# Reading side-chain changes in a nanobody against a bacterial endonuclease

A valine on a helix of the target, a bacterial endonuclease, meets side chains from all three binding loops (CDRs) of the starting nanobody.

Target sequence: MQKYSVYVMASKSRTLYTGVTNDLERRVHEHKQKMGSKFASRYNINQLVYYEHYSDIRDAIAREKQIKSWRRAKKLALIESVNPEWQDLTIGWYG

Starting nanobody: QVQLVESGGGVVQPGRSLRLSCAASGFTAETLMMGWYRQAPGKQRELVASILSLGGIKNYADSVKGRFTISRDNSKNTMYLQMNSLKPEDTAVYYCARVVLEGDPDGMPYKYWGQGTQVTVSS

Co-folded model of the target and the binder:
Amino acid sequence: MQKYSVYVMASKSRTLYTGVTNDLERRVHEHKQKMGSKFASRYNINQLVYYEHYSDIRDAIAREKQIKSWRRAKKLALIESVNPEWQDLTIGWYG
Amino acid sequence: QVQLVESGGGVVQPGRSLRLSCAASGFTAETLMMGWYRQAPGKQRELVASILSLGGIKNYADSVKGRFTISRDNSKNTMYLQMNSLKPEDTAVYYCARVVLEGDPDGMPYKYWGQGTQVTVSS
Repeated sequence: MQKYSVYVMASKSRTLYTGVTNDLERRVHEHKQKMGSKFASRYNINQLVYYEHYSDIRDAIAREKQIKSWRRAKKLALIESVNPEWQDLTIGWYG
Repeated sequence: QVQLVESGGGVVQPGRSLRLSCAASGFTAETLMMGWYRQAPGKQRELVASILSLGGIKNYADSVKGRFTISRDNSKNTMYLQMNSLKPEDTAVYYCARVVLEGDPDGMPYKYWGQGTQVTVSS
């Protein structure tokens, strides 16, 4: 069964990056190794702060576009609704 | 019909322990976070402890670190708060909450609340 993730990465200064992937662990690893997005690498956007799962790629893409369209304040509210301490959600993934 | 039901509150002396339970039913939307909040008289409701569903990461307010432990039993759809070394300042109504991703047009998750259980710590 294919699983798609819509995710938000952050730098320490909370510069945000939104993406979609079919392999969240690998994609986040790429961000942490500066092998993914040029934008995320340039700004050290390497902390995973939010994610959602979808079974249908079309729903995931629509959600990614929706989140990308939001003003920064709404993106922060989304993240803080579930992760108010802004923890890196990958603790223990690459152990 | 979604429902969150707290239990386990009561009156205890300082230094004692209580265990709160939160039984959930009727939830079909993806749960993003579950947590315990508390509200003392005249104060705003504050987060005490939470579990992020997708990573199992637990968070605690500084005032309860080392004394409170949040846990869950997914087979019973129940969340717990073990409260040790209770202090008078822990006196509050404790609420469980779930944040779920509901198909809301504005795209924001929705937070459901239980009705609350009173915890009173006094000599």

All structures and binding effects here are computed judgments of a predicted interface, not measurements. Numbering runs sequentially along each chain, not by an antibody scheme. Replacements are always in the nanobody, and each mutant is built from and compared with the best design so far.

## Mutant 1

Q: In CDR1, E30 grazes target H53, and L32 rests against target Y50 and V82. Would E30Y+L32W be predicted to mature affinity?

A: No, it sharply erodes predicted affinity. No reliable binding pose emerges, so new contacts cannot be read. Tryptophan may be too large for the leucine's space, though the tyrosine could also contribute.

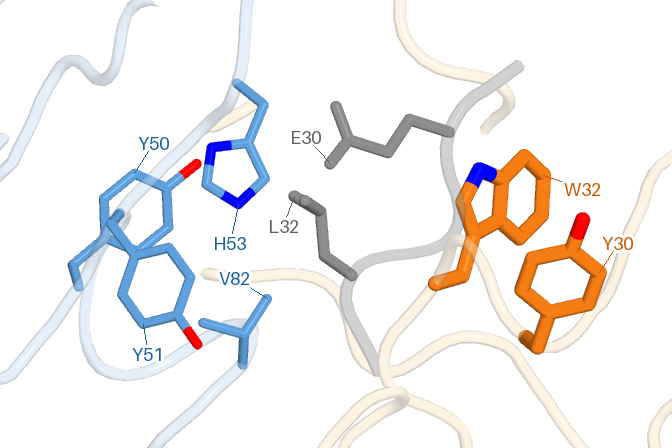
E30Y+L32W is laid onto the earlier pose near target Y50, Y51, H53 and V82, with old side chains gray, new ones orange and target residues blue. Here and below, any dashes link polar atoms that lie close in one sampled model; a bond that most other predictions lack is treated as absent in the text.

## Mutant 2

Q: G55 in CDR2 and G107 in CDR3 make backbone hydrogen bonds to target Y51 and R63, respectively. Up, down or flat: how does G55D+G107K affect predicted binding?

A: Down, and the nanobody's placement becomes uncertain. These close backbone approaches may leave little room for side chains, and lysine would bring positive charge near target R63.

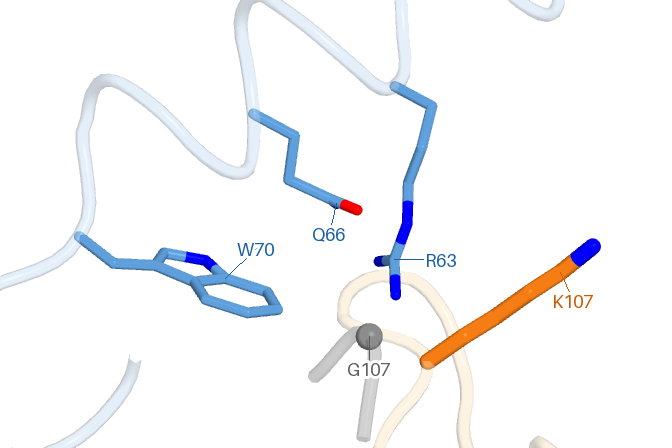
G107K is shown with target R63, Q66 and W70.

## Mutant 3

Q: L32 contacts target Y50 and V82, while P109 in CDR3 lies against target L78. Does L32W+P109L show enhanced predicted affinity over the best design so far?

A: No, greatly diminished, with no dependable pose. Tryptophan may again crowd position 32, and losing proline could loosen CDR3.

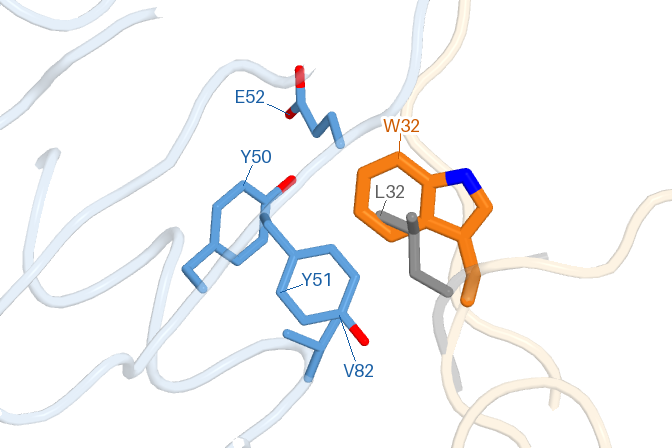
L32W is overlaid on the earlier pose beside target Y50, Y51, E52 and V82.

## Mutant 4

Q: M33 in CDR1 touches target V82, and M108 in CDR3 nestles among target W70, K74, A77 and L78. Statement: M33S+M108F would impair recognition. True?

A: True, recognition is predicted to suffer severely, and the complex cannot be modelled with confidence. Serine probably gives up hydrophobic contact, while a rigid phenyl ring may fit poorly where methionine can bend.

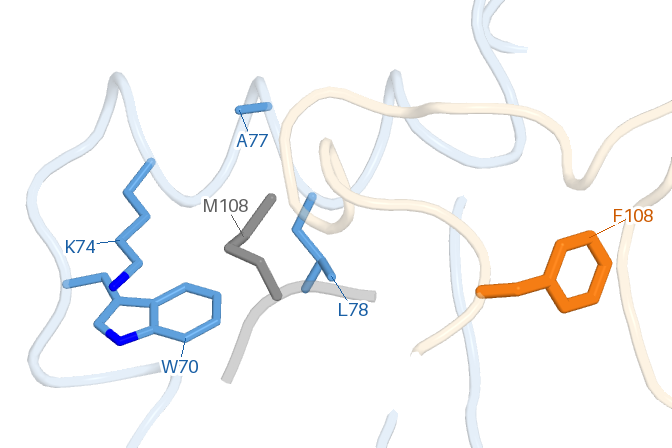
M108F is placed on the earlier pose among target W70, K74, A77 and L78.

## Mutant 5

Q: P105 in CDR3 only brushes target Q66, whereas M108 sits among target W70, K74, A77 and L78. If I introduce P105S+M108T, does binding go down?

A: Yes, predicted binding drops, leaving no trustworthy pose. Short, polar threonine probably cannot match methionine's reach, and serine may make the loop floppier.

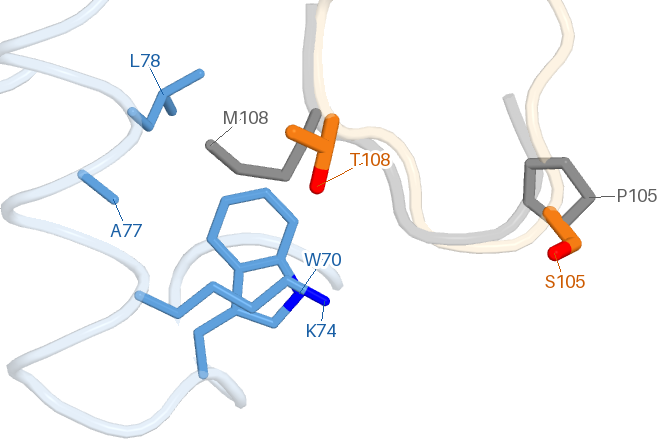
P105S+M108T is shown with target W70, K74, A77 and L78.

## Mutant 6

Q: L32 meets target Y50 and V82, and L52 in CDR2 meets target V82, N83 and L89. Would L32A+L52K count as an affinity-maturing change?

A: No, computed affinity erodes badly, and the pose is unresolved. Alanine would remove packing surface while lysine would put a charge against a largely nonpolar patch, so either could be responsible.

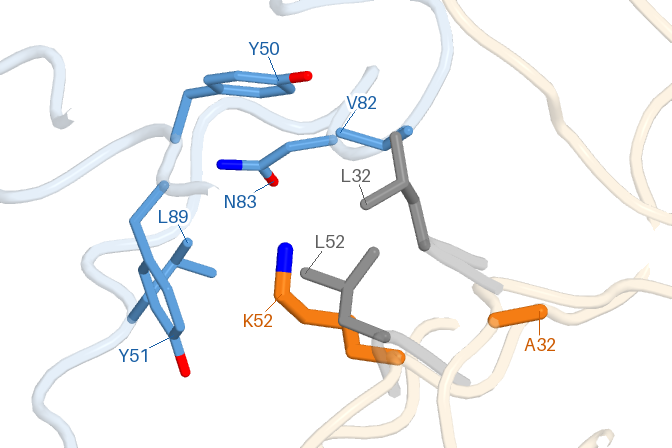
L32A+L52K is laid onto the earlier pose near target Y50, Y51, V82, N83 and L89.

## Mutant 7

Q: L32 lies against target Y50 and V82, and I57 in CDR2 against target L89. Up, down or flat: what does L32I+I57V do to modelled binding?

A: Down, without a pose firm enough to inspect. Both replacements stay hydrophobic, which suggests that branching or length matters at one or both positions.

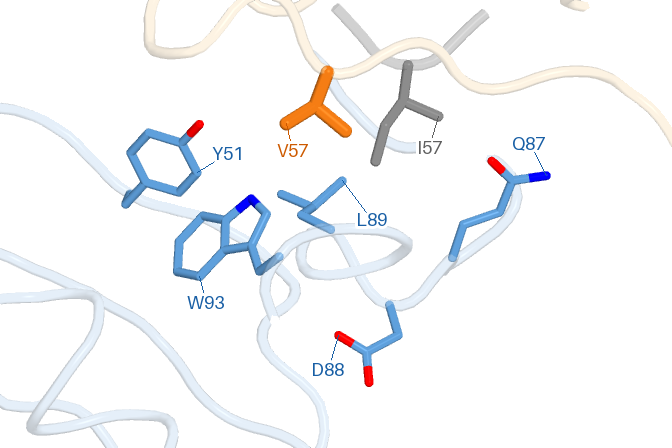
I57V is shown with target Y51, Q87, D88, L89 and W93.

## Mutant 8

Q: L52 touches target V82, N83 and L89, and I57 shares the contact with L89. Does L52I+I57T show enhanced predicted affinity over the best design so far?

A: Yes, enhanced, and both replacements carry forward. I52 keeps target N83 and L89, while T57 reaches target Q87 as well as L89. Elsewhere, E30 gains a hydrogen bond to the backbone of target H53, and the P105 backbone gains one to target Q66, although positions 52 and 99 lose target V82. Threonine, with both a methyl and a hydroxyl, may suit this partly polar target loop.

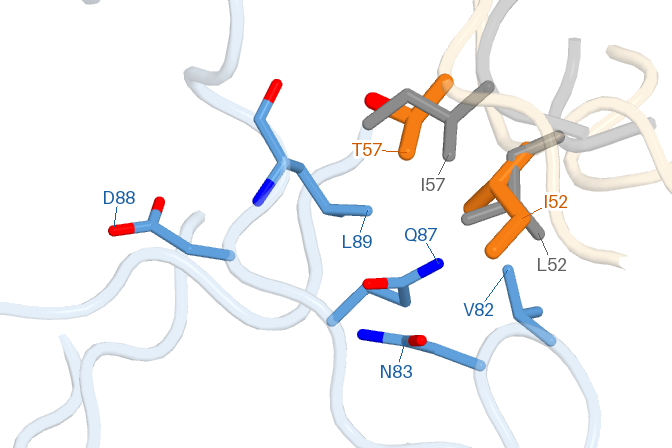
L52I+I57T is shown with target V82, N83, Q87, D88 and L89.

## Mutant 9

Q: M33 contacts target V82, and T57 contacts target Q87 and L89. Statement: M33S+T57I would impair recognition. True?

A: True, modelled recognition is heavily impaired, and no convincing pose remains. The starting design held a pose with I57, so suspicion falls more on the small, polar serine, though the pair does not isolate it.

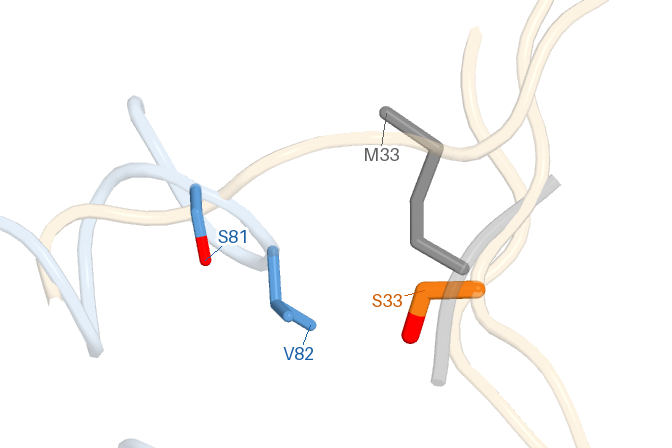
M33S is overlaid on the earlier pose beside target S81 and V82.

## Mutant 10

Q: In CDR2, I52 rests on target N83 and L89, and L54 on target H53. If I introduce I52Y+L54M, does binding go down?

A: No, predicted binding goes up, and both replacements are kept. Y52 hydrogen-bonds to the backbone of target Y51 and lies against Y51, V82 and L89. M54 finds no stable partner. V99 regains target V82, while D106 loses a salt bridge to target K74. Tyrosine's ring and hydroxyl offer a plausible explanation, but methionine may contribute too.

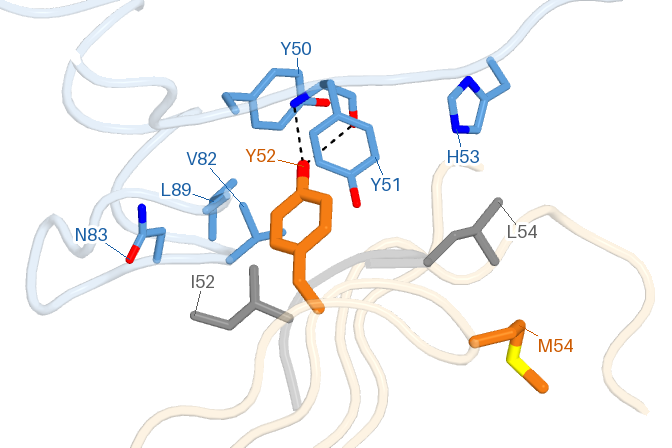
I52Y+L54M is shown with target Y50, Y51, H53, V82, N83 and L89.

## Mutant 11

Q: Y52 engages target Y51, V82 and L89, and M108 engages target W70, K74, A77 and L78. Would Y52I+M108F be expected to mature affinity?

A: No, predicted affinity erodes steeply. I52 touches target V82, N83 and L89 but lacks tyrosine's hydrogen bond. V99 loses target V82, and M54 picks up target E52. F108 keeps all of methionine's neighbors, so the contacts hardly explain so large a loss. The ring may simply fit less comfortably.

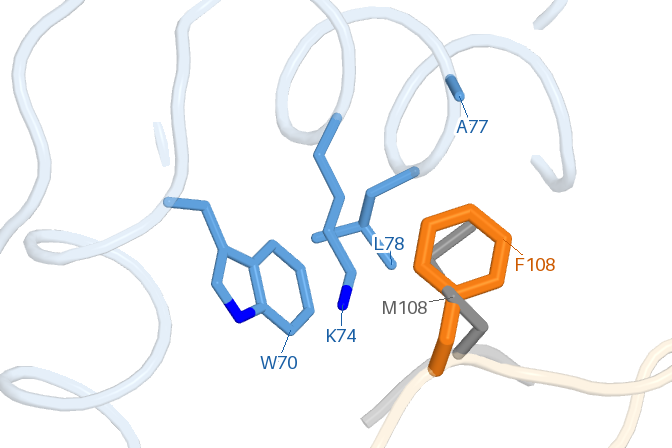
M108F is shown among target W70, K74, A77 and L78.

## Mutant 12

Q: Y52 still bonds to the backbone of target Y51, and M108 still spans target W70, K74, A77 and L78. Up, down or flat: how does Y52I+M108L affect computed binding?

A: Down. I52 again contacts target V82, N83 and L89 without the hydrogen bond, and V99 slips off V82. L108 loses target A77 while keeping the other partners, perhaps because branched leucine reaches less far than methionine.

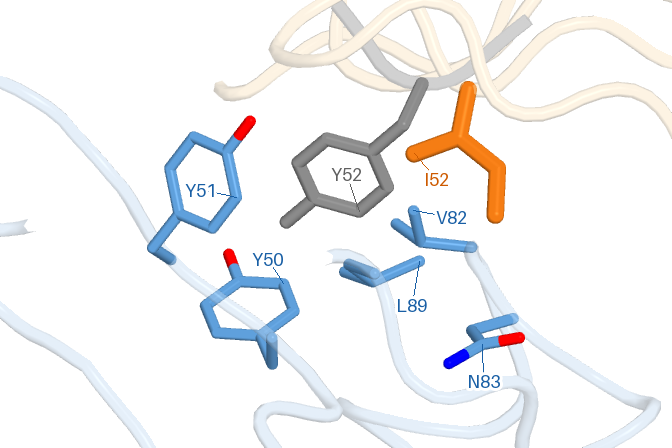
Y52I is shown with target Y50, Y51, V82, N83 and L89.

## Mutant 13

Q: Y52 contacts target Y51, V82 and L89. In this design, T57 hydrogen-bonds to the backbone of target L89 and touches L89 and I91. Does Y52I+T57I show enhanced predicted affinity?

A: No, diminished. I52 meets target N83 and L89, and I57 meets target L89 and I91. D106 regains its salt bridge to target K74, but N59 and V99 lose target Q87 and V82, respectively. Removing both hydroxyls, and their hydrogen bonds, probably costs more than the salt bridge repays.

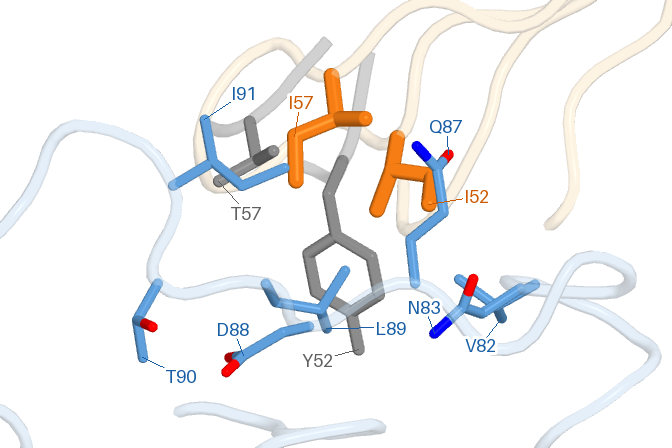
Y52I+T57I is shown with target V82, N83 and Q87 through I91.

## Mutant 14

Q: Y52 engages target Y51, V82 and L89, while G103 in CDR3 has no lasting target contact. Statement: Y52I+G103L would impair recognition. True?

A: Not true; recognition is predicted to improve, and both replacements carry forward. I52 touches target V82, N83 and L89, and L103 lies against target R63. E30, T57 and L101 add packing with target H53, Q87 and Y54, respectively, though T57 loses its hydrogen bond. Since Y52I lost ground with other partners, leucine is the likelier source of the gain, perhaps by covering the arginine's nonpolar stem.

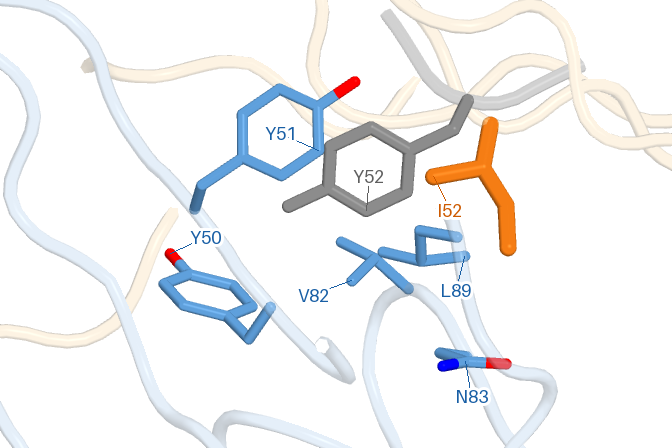
Y52I is shown beside target Y50, Y51, V82, N83 and L89.

## Mutant 15

Q: N59 in CDR2 contacts target E85, and P109 contacts target L78. If I introduce N59Y+P109W, does binding go down?

A: Yes, modelled binding drops sharply. Y59 keeps target E85. W109 leaves target L78 for E52 and V82, adding a hydrogen bond to target Y50. M33 gains target P84, but E30 and M54 both lose target H53. The bulky indole may shift the nanobody, making new contacts at the expense of better ones.

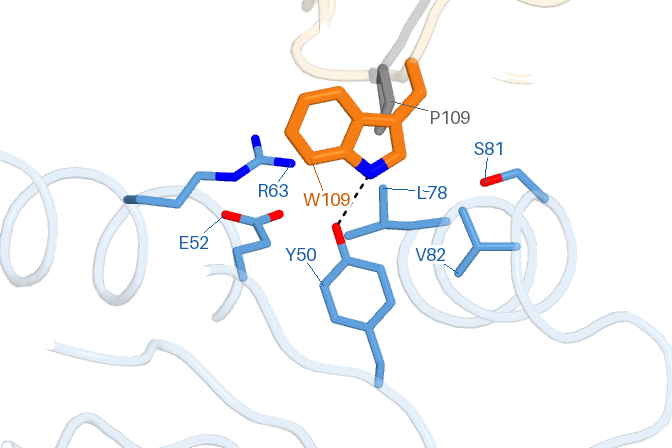
P109W is shown with target Y50, E52, R63, L78, S81 and V82.

## Mutant 16

Q: E30 touches target H53 and hydrogen-bonds to its backbone, while the G55 backbone bonds to target Y51. Would E30Y+G55I count as affinity-maturing?

A: No, it erodes predicted affinity. Y30 still touches target H53, and I55 reaches target L89 and W93, but both hydrogen bonds disappear. Extra hydrophobic contact apparently does not make up for polar anchoring to the target strand.

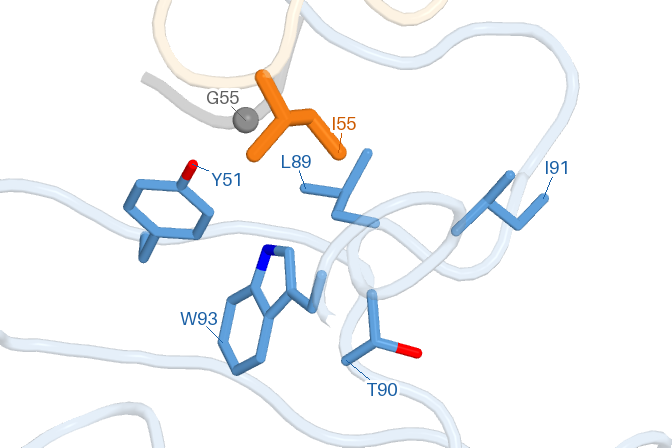
G55I is shown with target Y51, L89, T90, I91 and W93.

## Mutant 17

Q: E30 bonds to the backbone of target H53, and the G107 backbone bonds to target R63. Up, down or flat: how does E30N+G107F affect predicted binding?

A: Far down, with no credible pose. As with G107K, a large side chain may obstruct CDR3's close approach, although shorter asparagine could also miss target H53.

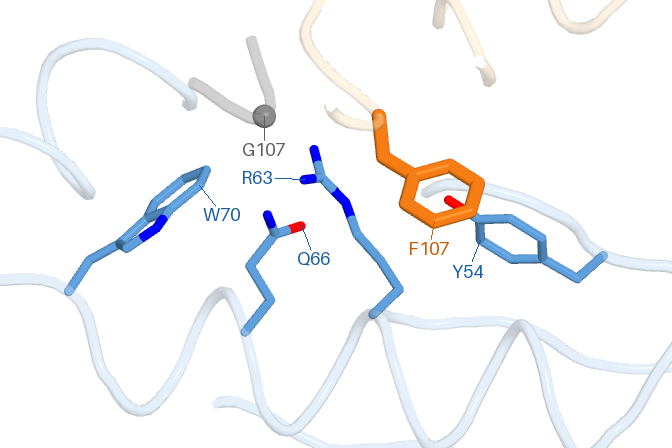
G107F is placed on the earlier pose near target Y54, R63, Q66 and W70.

## Mutant 18

Q: M33 rests against target V82, and T57 against target Q87 and L89. Does M33H+T57I show enhanced predicted affinity over the best design so far?

A: No, diminished. H33 and I57 keep the same partners, so the contacts do not explain the result. Polar histidine may suit the valine less well, or isoleucine the partly polar loop.

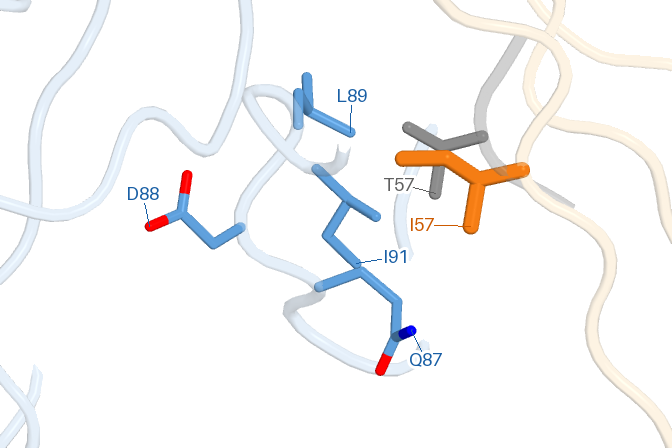
T57I is shown with target Q87, D88, L89 and I91.

## The best design and what the target wants

Mutant 14 is the best overall. It differs from the start by L52I+L54M+I57T+G103L and is predicted to bind far better, with a confidently modelled interface.

Final nanobody: QVQLVESGGGVVQPGRSLRLSCAASGFTAETLMMGWYRQAPGKQRELVASIISMGGTKNYADSVKGRFTISRDNSKNTMYLQMNSLKPEDTAVYYCARVVLELDPDGMPYKYWGQGTQVTVSS

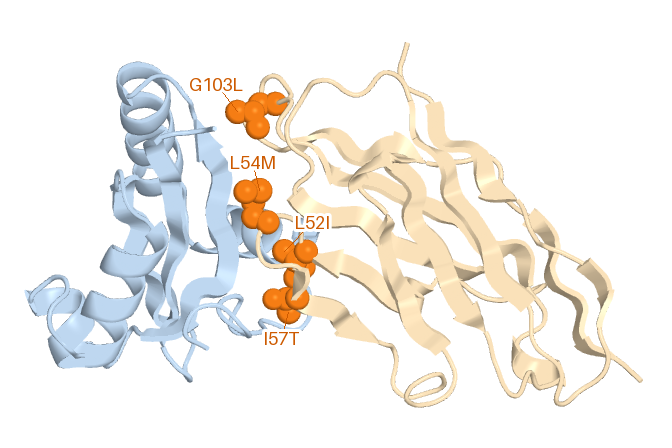
The final complex is shown with the target pale blue, the nanobody pale orange and side chains that differ from the start as orange spheres.

Replacements always came in pairs, so preferences at single positions are inferences. The predictions favor moderately sized hydrophobic side chains around target V82, supplied by nanobody L32, M33, I52 and V99, with tyrosine also workable at 52. In CDR3, they favor flexible M108 among target W70, K74, A77 and L78, compact P109 against target L78, and leucines at 101 and 103 covering target E52, Y54 and R63.

Around that core, they favor glycines at nanobody positions 55 and 107, whose backbones bond to target Y51 and R63, glutamate at 30 for the backbone of target H53, and threonine at 57 beside target Q87 and L89. Nanobody M54 fits alongside target Y51 and H53.

They argue against aromatic bulk at nanobody positions 30, 32 and 107 to 109, polar or charged side chains at 33, 52 and 108 in place of hydrophobic ones, and replacing either anchoring glycine. On this surface, added contacts appear useful mainly when they leave the surrounding fit intact.